The binder covered a patch of the target made of two helical stretches and a short loop, where exposed hydrophobic side chains lay among polar and charged ones. The target was a DUF4844 domain-containing protein from Duganella, possibly just one domain of it, and the binder was a 116-residue nanobody (VHH). None of these binders was made or assayed, and all structures and binding effects are computed predictions.

Target sequence: MNYDPLVEVIDAPIEIDESTVTKLHILKMVEKFGSLPGENTAEEKQRLSTVLNDLLGRLIDGVQANPSKLWVLAEFQRSLCLVENEDTEGREHFGAELESIMDVLRIESSDGLLAAYLGGI

Starting nanobody: QVQLQESGGGLVQAGGSLRLSCAASGNTFSLYAYGWYRQAPGKEREFVAGIDSGGTFYADSVKGRFTISRDNAKNTVYLQMNSLKPEDTAVYYCAALDDDTSKVYWGQGTQVTVSS

Here is the predicted structure of the unmutated complex.
Amino acid sequence: MNYDPLVEVIDAPIEIDESTVTKLHILKMVEKFGSLPGENTAEEKQRLSTVLNDLLGRLIDGVQANPSKLWVLAEFQRSLCLVENEDTEGREHFGAELESIMDVLRIESSDGLLAAYLGGI
Amino acid sequence: QVQLQESGGGLVQAGGSLRLSCAASGNTFSLYAYGWYRQAPGKEREFVAGIDSGGTFYADSVKGRFTISRDNAKNTVYLQMNSLKPEDTAVYYCAALDDDTSKVYWGQGTQVTVSS
């Protein structure tokens, strides 16, 4: 299977200003996955937080030079590959965090990218 | 394994200045990013200022008046608050991000009261 969900993404410019980057830094500082249920939650929380914070670091470093929906979603894809085999609760919570990042960047839809990796959330 | 201790709060008249300190202790080697947050009575905790390897960041309401800085040798972060207003009255909390674990640590808070 060589299907790449990024081929379905319709690129668009995004407006990035100082407030946008500040909001990404704030998202990186916030404790994440605090409501994640289940056994061994601390290890899962740490693993998912590390993946998400690595993504936020890449967006912080590159989004001003690359103010494009496609560029952002390509960075999302790198992280989605690392979590696609997590359990249902982990994937749902990770998806919710990605939607928060999309809100900061004013991206209305992932054009099916999140669903392709997280199972139709 | 990490403890954060805020200090420097108190009562000050409007227009005055205060300097808050946040001393980190314990296993601090992985702490790279720090932030100050505040919570006024009946309101949600809000971001004030942050510092990481990329620089410093401020909420719009404090920009130009507050300055965050750190002394890595002392594992201490500071918030210099100038031109204080009654609306700056809140409990101020220090937070630190452990880059290795992505865990966020919080201090107990220090009260800042700005009288008109």

Numbering runs sequentially along each chain, with no antibody scheme. At the start, the binder's Asp52 and Phe57 (CDR2) met the target's His25, and framework Phe47 lay against its Ile26. Ala33 (CDR1) and Leu97 (CDR3) flanked the target's Met29, with Leu97 also reaching Lys28. Further along CDR3, Ser102 met the target's Ser49 and Asn53, and Val104 its Glu31. Each candidate carried one or two swaps in the incumbent, the best binder up to that point.

With Ala33Asn introduced in CDR1, predicted affinity held steady. Alanine had rested against the target's Met29, whereas the more polar asparagine found no consistent partner. Elsewhere, the binder's Tyr37 gained a hydrogen bond to the Met29 backbone, Phe47 reached Met29, and Phe57 reached the target's Thr22. These gains may have offset the loss. The starting design remained the incumbent.

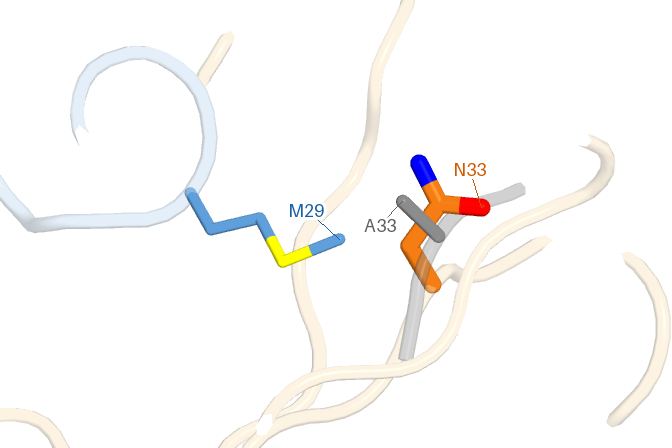
Ala33Asn beside the target's Met29, with the old side chain in gray, the new one in orange and target residues in blue. Only one of the repeated predictions is pictured each time, with dashes for its possible hydrogen bonds; only those that persist from model to model count as bonds in the text.

As a result of Ala33Phe+Gly35Tyr, much of the predicted affinity was lost. Both CDR1 positions had lain by the target's Met29, alanine in contact and glycine only grazing it. The candidate could not be placed reliably on the target. Two aromatic rings may have overfilled the space around the methionine, though neither swap could be blamed individually.

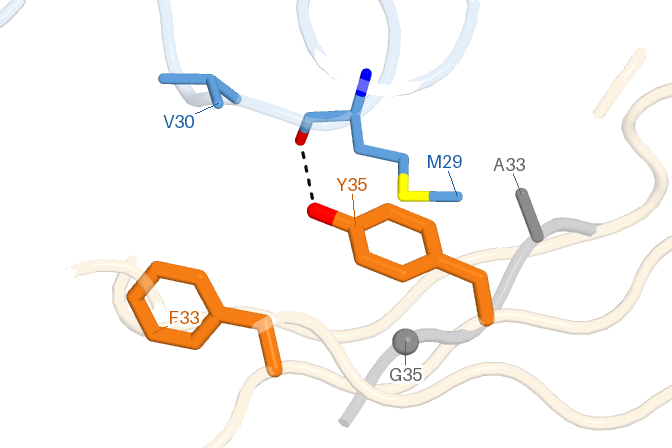
Gly35Tyr and Ala33Phe with the target's Met29 and Val30.

Against the incumbent, Tyr34Leu+Val104Phe likely won on predicted binding. In CDR3, Val104 had touched only the target's Glu31, but phenylalanine stretched along Met29, Val30 and Glu31. In CDR1, Tyr34 had brushed Met29, and leucine made no lasting contact. The binder's Tyr32 gained the target's Lys28, Tyr37 bonded to the Met29 backbone, and Phe47 picked up Met29 as Leu97 let go of it. A broad ring covering the loop's hydrophobic side chains was a plausible explanation, although the swaps were not separated. Both were carried forward.

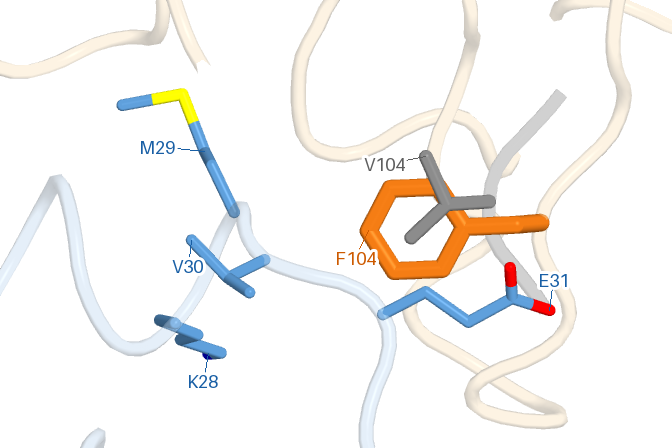
Val104Phe with the target's Lys28, Met29, Val30 and Glu31.

Once Phe57Arg+Phe104Ser was made, the binder was expected to grip the target far more loosely than the incumbent did. Phe57 had covered the target's Thr22, His25, Ile26 and Met29, and Phe104 the loop from Met29 to Glu31. With a charged chain and a small hydroxyl in their places, no dependable binding arrangement emerged, probably because too much nonpolar cover had gone at once.

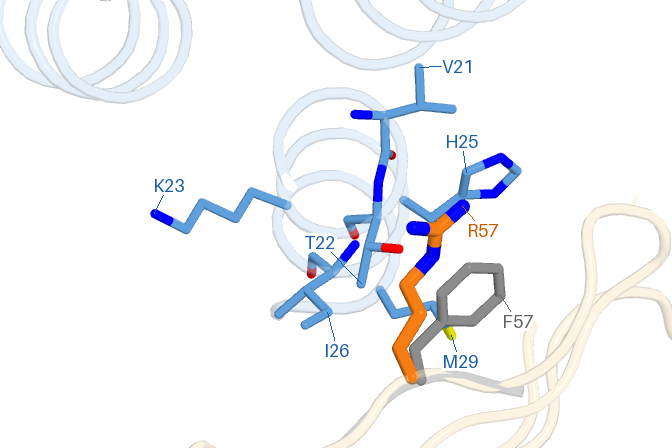
Phe57Arg, laid onto the earlier design's pose, with target residues including Thr22, His25, Ile26 and Met29.

Once Phe57Ser was introduced, the modelled interaction weakened sharply. The CDR2 ring had lain across the target's Thr22, His25, Ile26 and Met29, and with serine there the binder's position became uncertain. This lone swap showed that the design depended on Phe57, presumably because a short polar side chain could not shield that surface from water.

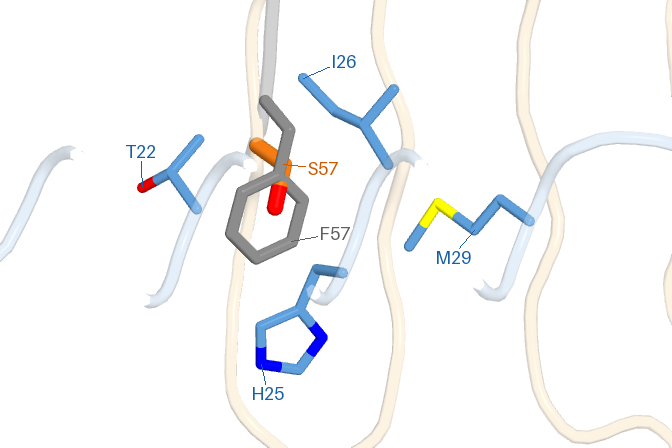
Phe57Ser with the target's Thr22, His25, Ile26 and Met29.

Phe57Leu was evaluated next, and gave a binder predicted to be looser than the incumbent. Leucine reached the same target residues, Thr22, His25, Ile26 and Met29, and the backbone of the binder's Thr101 gained a hydrogen bond to the target's Thr50. The loss was milder than with serine, suggesting that hydrophobicity supplied part of what this site needed and a flat aromatic face supplied more. Phe57 stayed.

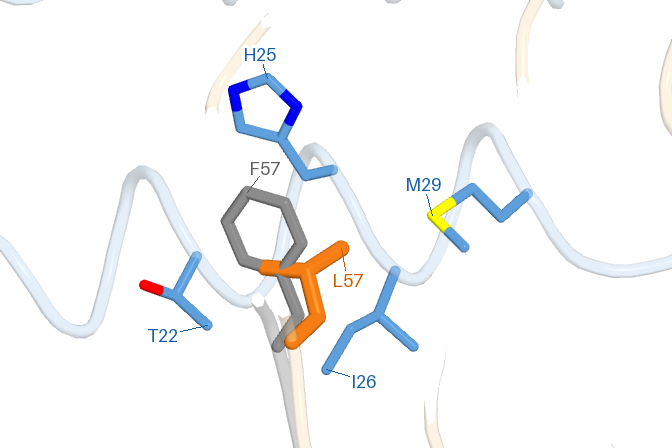
Phe57Leu with the target's Thr22, His25, Ile26 and Met29.

With Gly50Pro+Tyr58Asn introduced in CDR2, computed affinity fell steeply. The binder's Gly50 had only skimmed the target's Met29, and Tyr58 its Ile26, yet the candidate yielded no trustworthy complex. Such marginal contacts did not explain the loss. Proline might have distorted the strand leading toward Asp52, but the pair left the cause open.

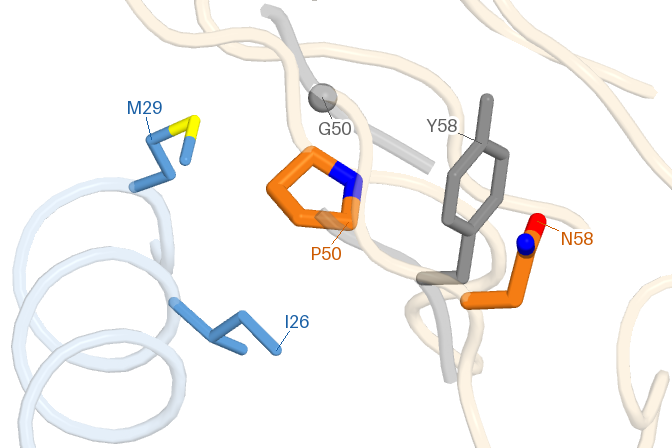
Gly50Pro and Tyr58Asn, laid onto the earlier design's pose, with the target's Ile26 and Met29.

As a result of Ala33Asn+Lys103Leu, predicted affinity was gained. In CDR3, Lys103 had had no regular partner, while leucine settled against the target's Gln46. Asn33 only grazed the target's Lys28 and Met29, where alanine had contacted Met29. The binder's Leu97 regained Met29, while Phe57 lost it and Tyr32 lost Lys28. Ala33Asn alone had been neutral in the starting design, which hinted that leucine against the glutamine's methylene groups helped, but the background had since changed. This candidate became the incumbent.

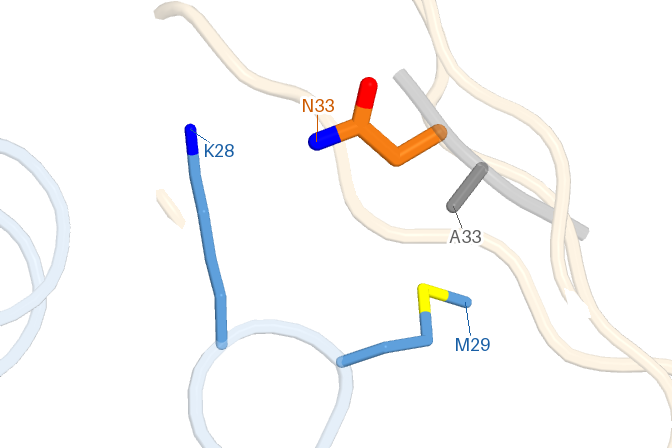
Ala33Asn with the target's Lys28 and Met29.

Against the incumbent, Phe57Gln+Ser102Asn likely lost on predicted binding, and by a wide margin. Asn102 kept serine's contact with the target's Ser49 and hydrogen bond to Asn53, and added a bond to Thr50. Gln57 touched the target's His25, as phenylalanine had, along with Thr22, and the binder's Asn33 moved against Met29. More contacts therefore did not mean a better design. Losing the ring fitted the earlier results at position 57, although Asn102 may have cost something too.

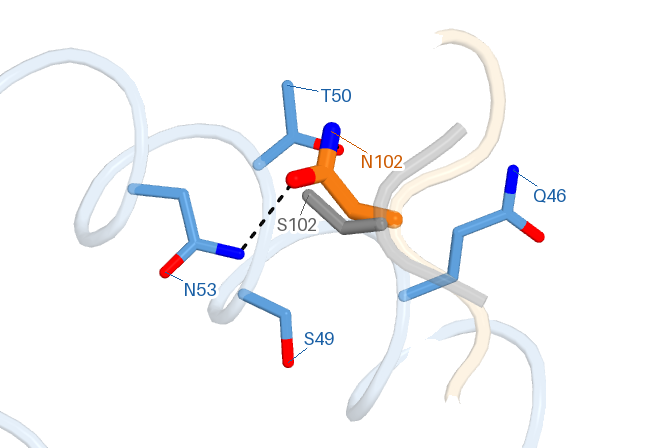
Ser102Asn with the target's Gln46, Ser49, Thr50 and Asn53.

Once Thr56Pro was made, the binder was expected to grip the target more tightly than the incumbent did. Neither threonine nor proline at this CDR2 position held any steady contact with the target, but neighbouring Phe57 recovered the target's Met29. Proline restricts backbone motion, so it may have held the ring in a useful orientation. The swap was kept.

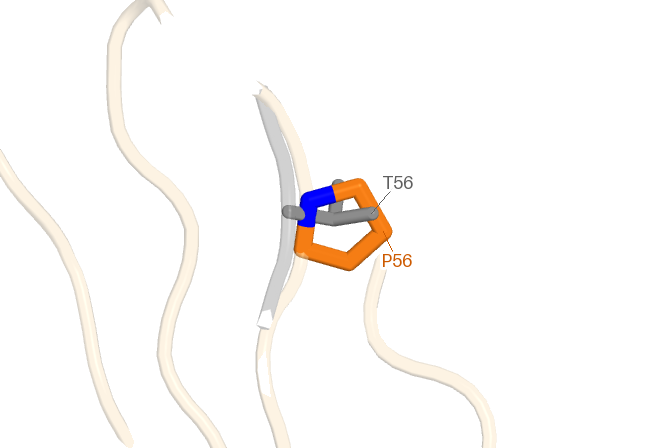
Thr56Pro, with no target residue close enough to be drawn.

Once Asp52Ser was introduced, the predicted interaction weakened. The CDR2 aspartate had hydrogen-bonded to the target's His25, which serine scarcely reached, and the binder's Trp106 also lost its nonpolar contact with the target's Glu31. A carboxylate is a good acceptor for a histidine NH, and the shorter, neutral serine apparently could not stand in. Asp52 was retained.

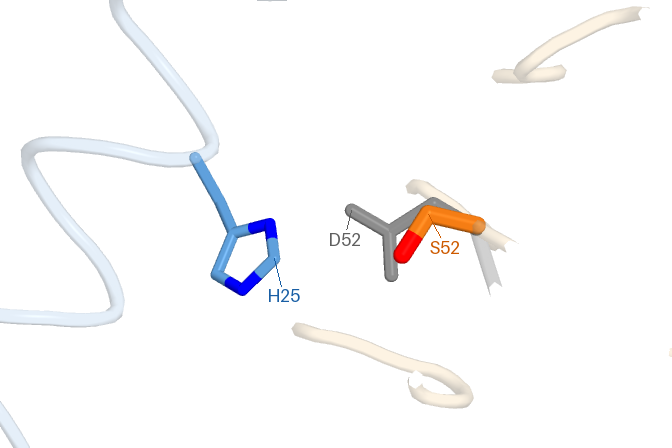
Asp52Ser with the target's His25.

The next candidate, Leu34Phe+Phe104Ala, was modelled as a much looser binder than the incumbent. Position 34 merely brushed the target's Met29 with either side chain, but Ala104 gave up the ring's whole footprint on Met29, Val30 and Glu31. The binder's Trp106 lost both its hydrogen bond and its packing with Glu31, and Ser102 lost the target's Thr50. The pattern suggested that Phe104 also supported its neighbours, although Phe34 could not be cleared.

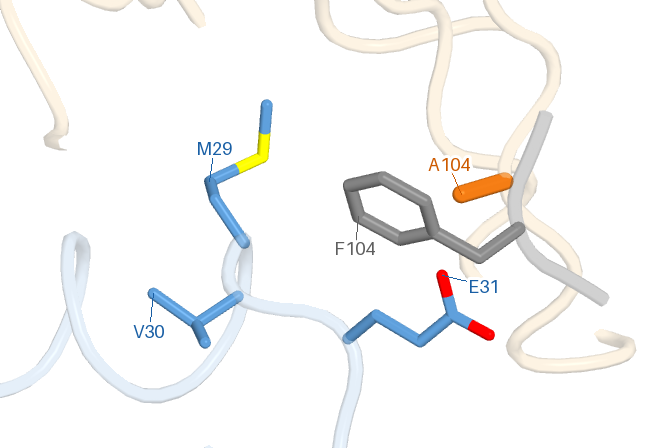
Phe104Ala with the target's Met29, Val30 and Glu31.

With Gly35Ile+Phe104Tyr introduced, predicted affinity fell. Ile35 pressed against the target's Met29, which glycine had hardly met. Tyr104 kept the ring's loop contacts and added hydrogen bonds to the backbone of Met29 and Val30. The binder's Tyr37 shifted its backbone bond from Met29 to Glu31, Phe47 gained Val30, Phe57 gained Thr22, and Leu97 lost Lys28. The extra bulk and hydroxyl may have disturbed an already snug fit, and buried hydrogen bonds often only repay those lost to water. Neither swap was kept.

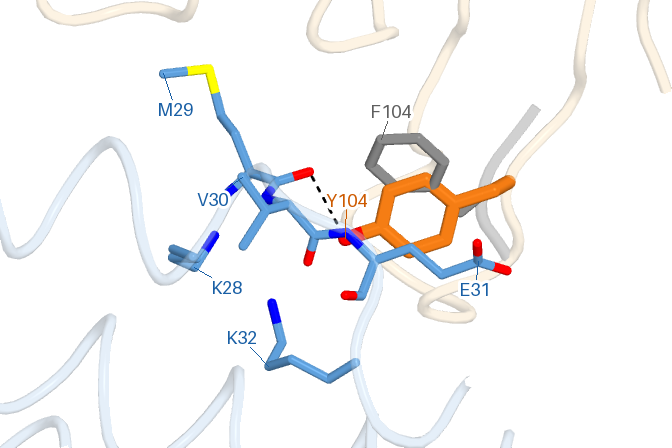
Phe104Tyr with the target's Lys28, Met29, Val30, Glu31 and Lys32.

As a result of Asn33Tyr+Phe57Tyr, computed affinity was lost on a large scale. Both tyrosines hydrogen-bonded to the target's His25, and Tyr33 lay against Lys28 and Met29, which asparagine had only grazed. However, Tyr57 touched Thr22 and His25 without phenylalanine's hold on Ile26 and Met29, and the binder's Leu97 also lost Met29. Trading hydrophobic burial for polar bonds appeared to be a poor exchange here.

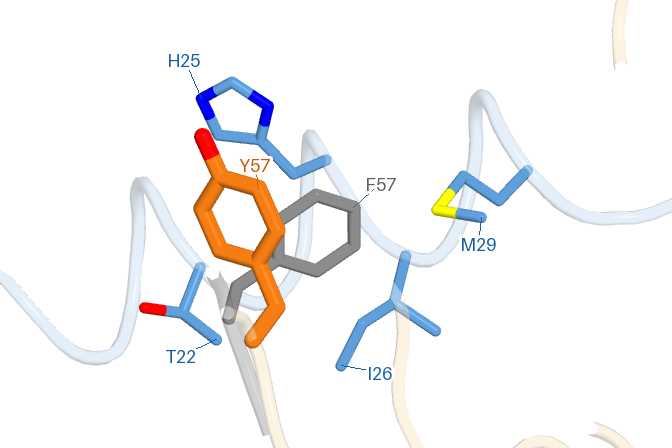
Phe57Tyr with the target's Thr22, His25, Ile26 and Met29.

Against the incumbent, Asp99Trp+Phe104Tyr likely lost heavily on predicted binding. In CDR3, Asp99 had formed a salt bridge with the target's Lys28 while Phe104 covered the loop, and the candidate had no credible docked structure. Tyr104 had been compatible with a defined complex before, so replacing the charge partner with a bulky indole was a reasonable suspect, though unconfirmed.

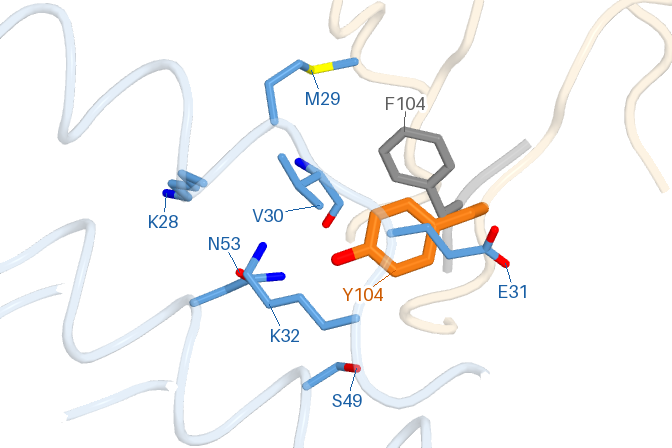
Phe104Tyr, laid onto the earlier design's pose, with target residues including Lys28, Met29, Val30 and Glu31.

Once Asn33Phe+Phe104Trp was made, the binder was expected to hold the target much more loosely than the incumbent did. Phe33 made fuller contact with the target's Met29 than asparagine had, and Trp104 still spanned Met29 to Glu31. The binder's Tyr32 gained a hydrogen bond to His25 and contact with Lys28, and Asp52 reached Met29. But Leu97 lost Met29 and Trp106 lost Glu31 entirely, as though the larger rings had displaced established partners.

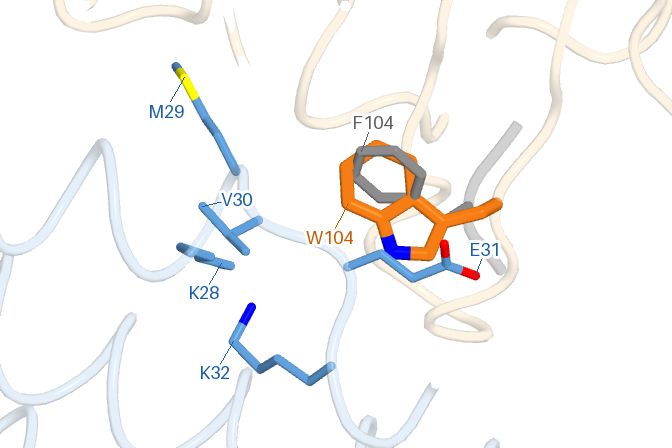
Phe104Trp with the target's Lys28, Met29, Val30, Glu31 and Lys32.

Once Ser102Thr was introduced, the modelled interaction weakened greatly. Threonine still lay against the target's Ser49 and Thr50, but hydrogen-bonded to Thr50 instead of Asn53. Its extra methyl may have turned the hydroxyl or nudged CDR3. The earlier Asn102 candidate had kept the Asn53 bond and also fared badly, albeit with a second swap, so serine's small size might have mattered as well.

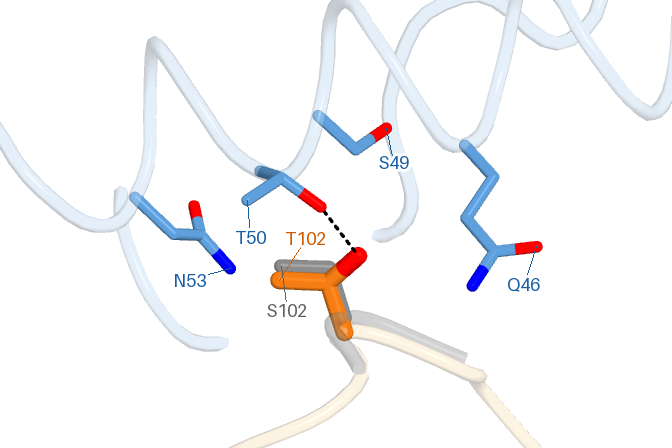
Ser102Thr with the target's Gln46, Ser49, Thr50 and Asn53.

The best design overall carried Ala33Asn+Tyr34Leu+Thr56Pro+Lys103Leu+Val104Phe. It was predicted to bind far better than the starting nanobody, and its interface was modelled with confidence.

Final nanobody: QVQLQESGGGLVQAGGSLRLSCAASGNTFSLYNLGWYRQAPGKEREFVAGIDSGGPFYADSVKGRFTISRDNAKNTVYLQMNSLKPEDTAVYYCAALDDDTSLFYWGQGTQVTVSS

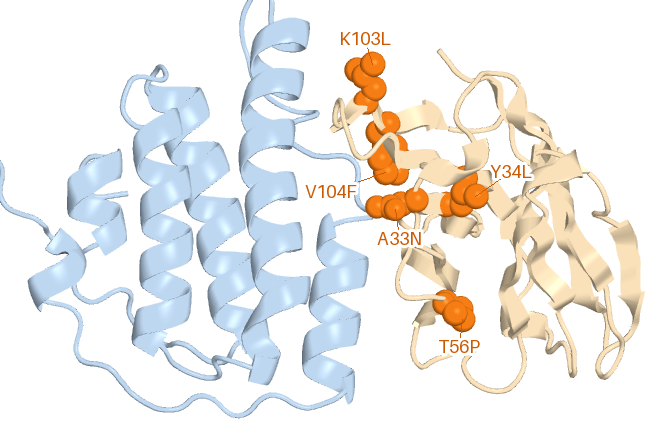
The whole final complex, with the target in pale blue, the binder in pale orange and the side chains that differ from the start as orange spheres.

The predictions favored a binder that surrounded the target's Met29 with hydrophobic side chains. Phe57, the best-supported choice, covered His25, Ile26 and Met29, with Pro56 beside it. Phe104 covered the loop from Met29 to Glu31, Phe47 met Ile26 and Met29, and Leu97 met Lys28 and Met29.

Around that core, they favored matched polar partners: Asp52 for the target's His25, Asp99 for Lys28, Tyr37 for the Met29 backbone and Trp106 for Glu31. On the other helix, the small Ser102 bonded to the target's Asn53, while Leu103 and the Thr101 backbone engaged Gln46. Of these polar roles, only those of Asp52 and Ser102 were probed by lone swaps.

The predictions argued against smaller or more polar residues at binder position 57, serine at 52 and even threonine at 102. On the weaker evidence of paired swaps, they also disfavored replacing Phe104 or Asp99, aromatic rings at 33, added bulk at 35 and proline at 50. Extra hydrogen bonds did not rescue predicted binding when the hydrophobic fit around the target's Ile26 and Met29 was disturbed.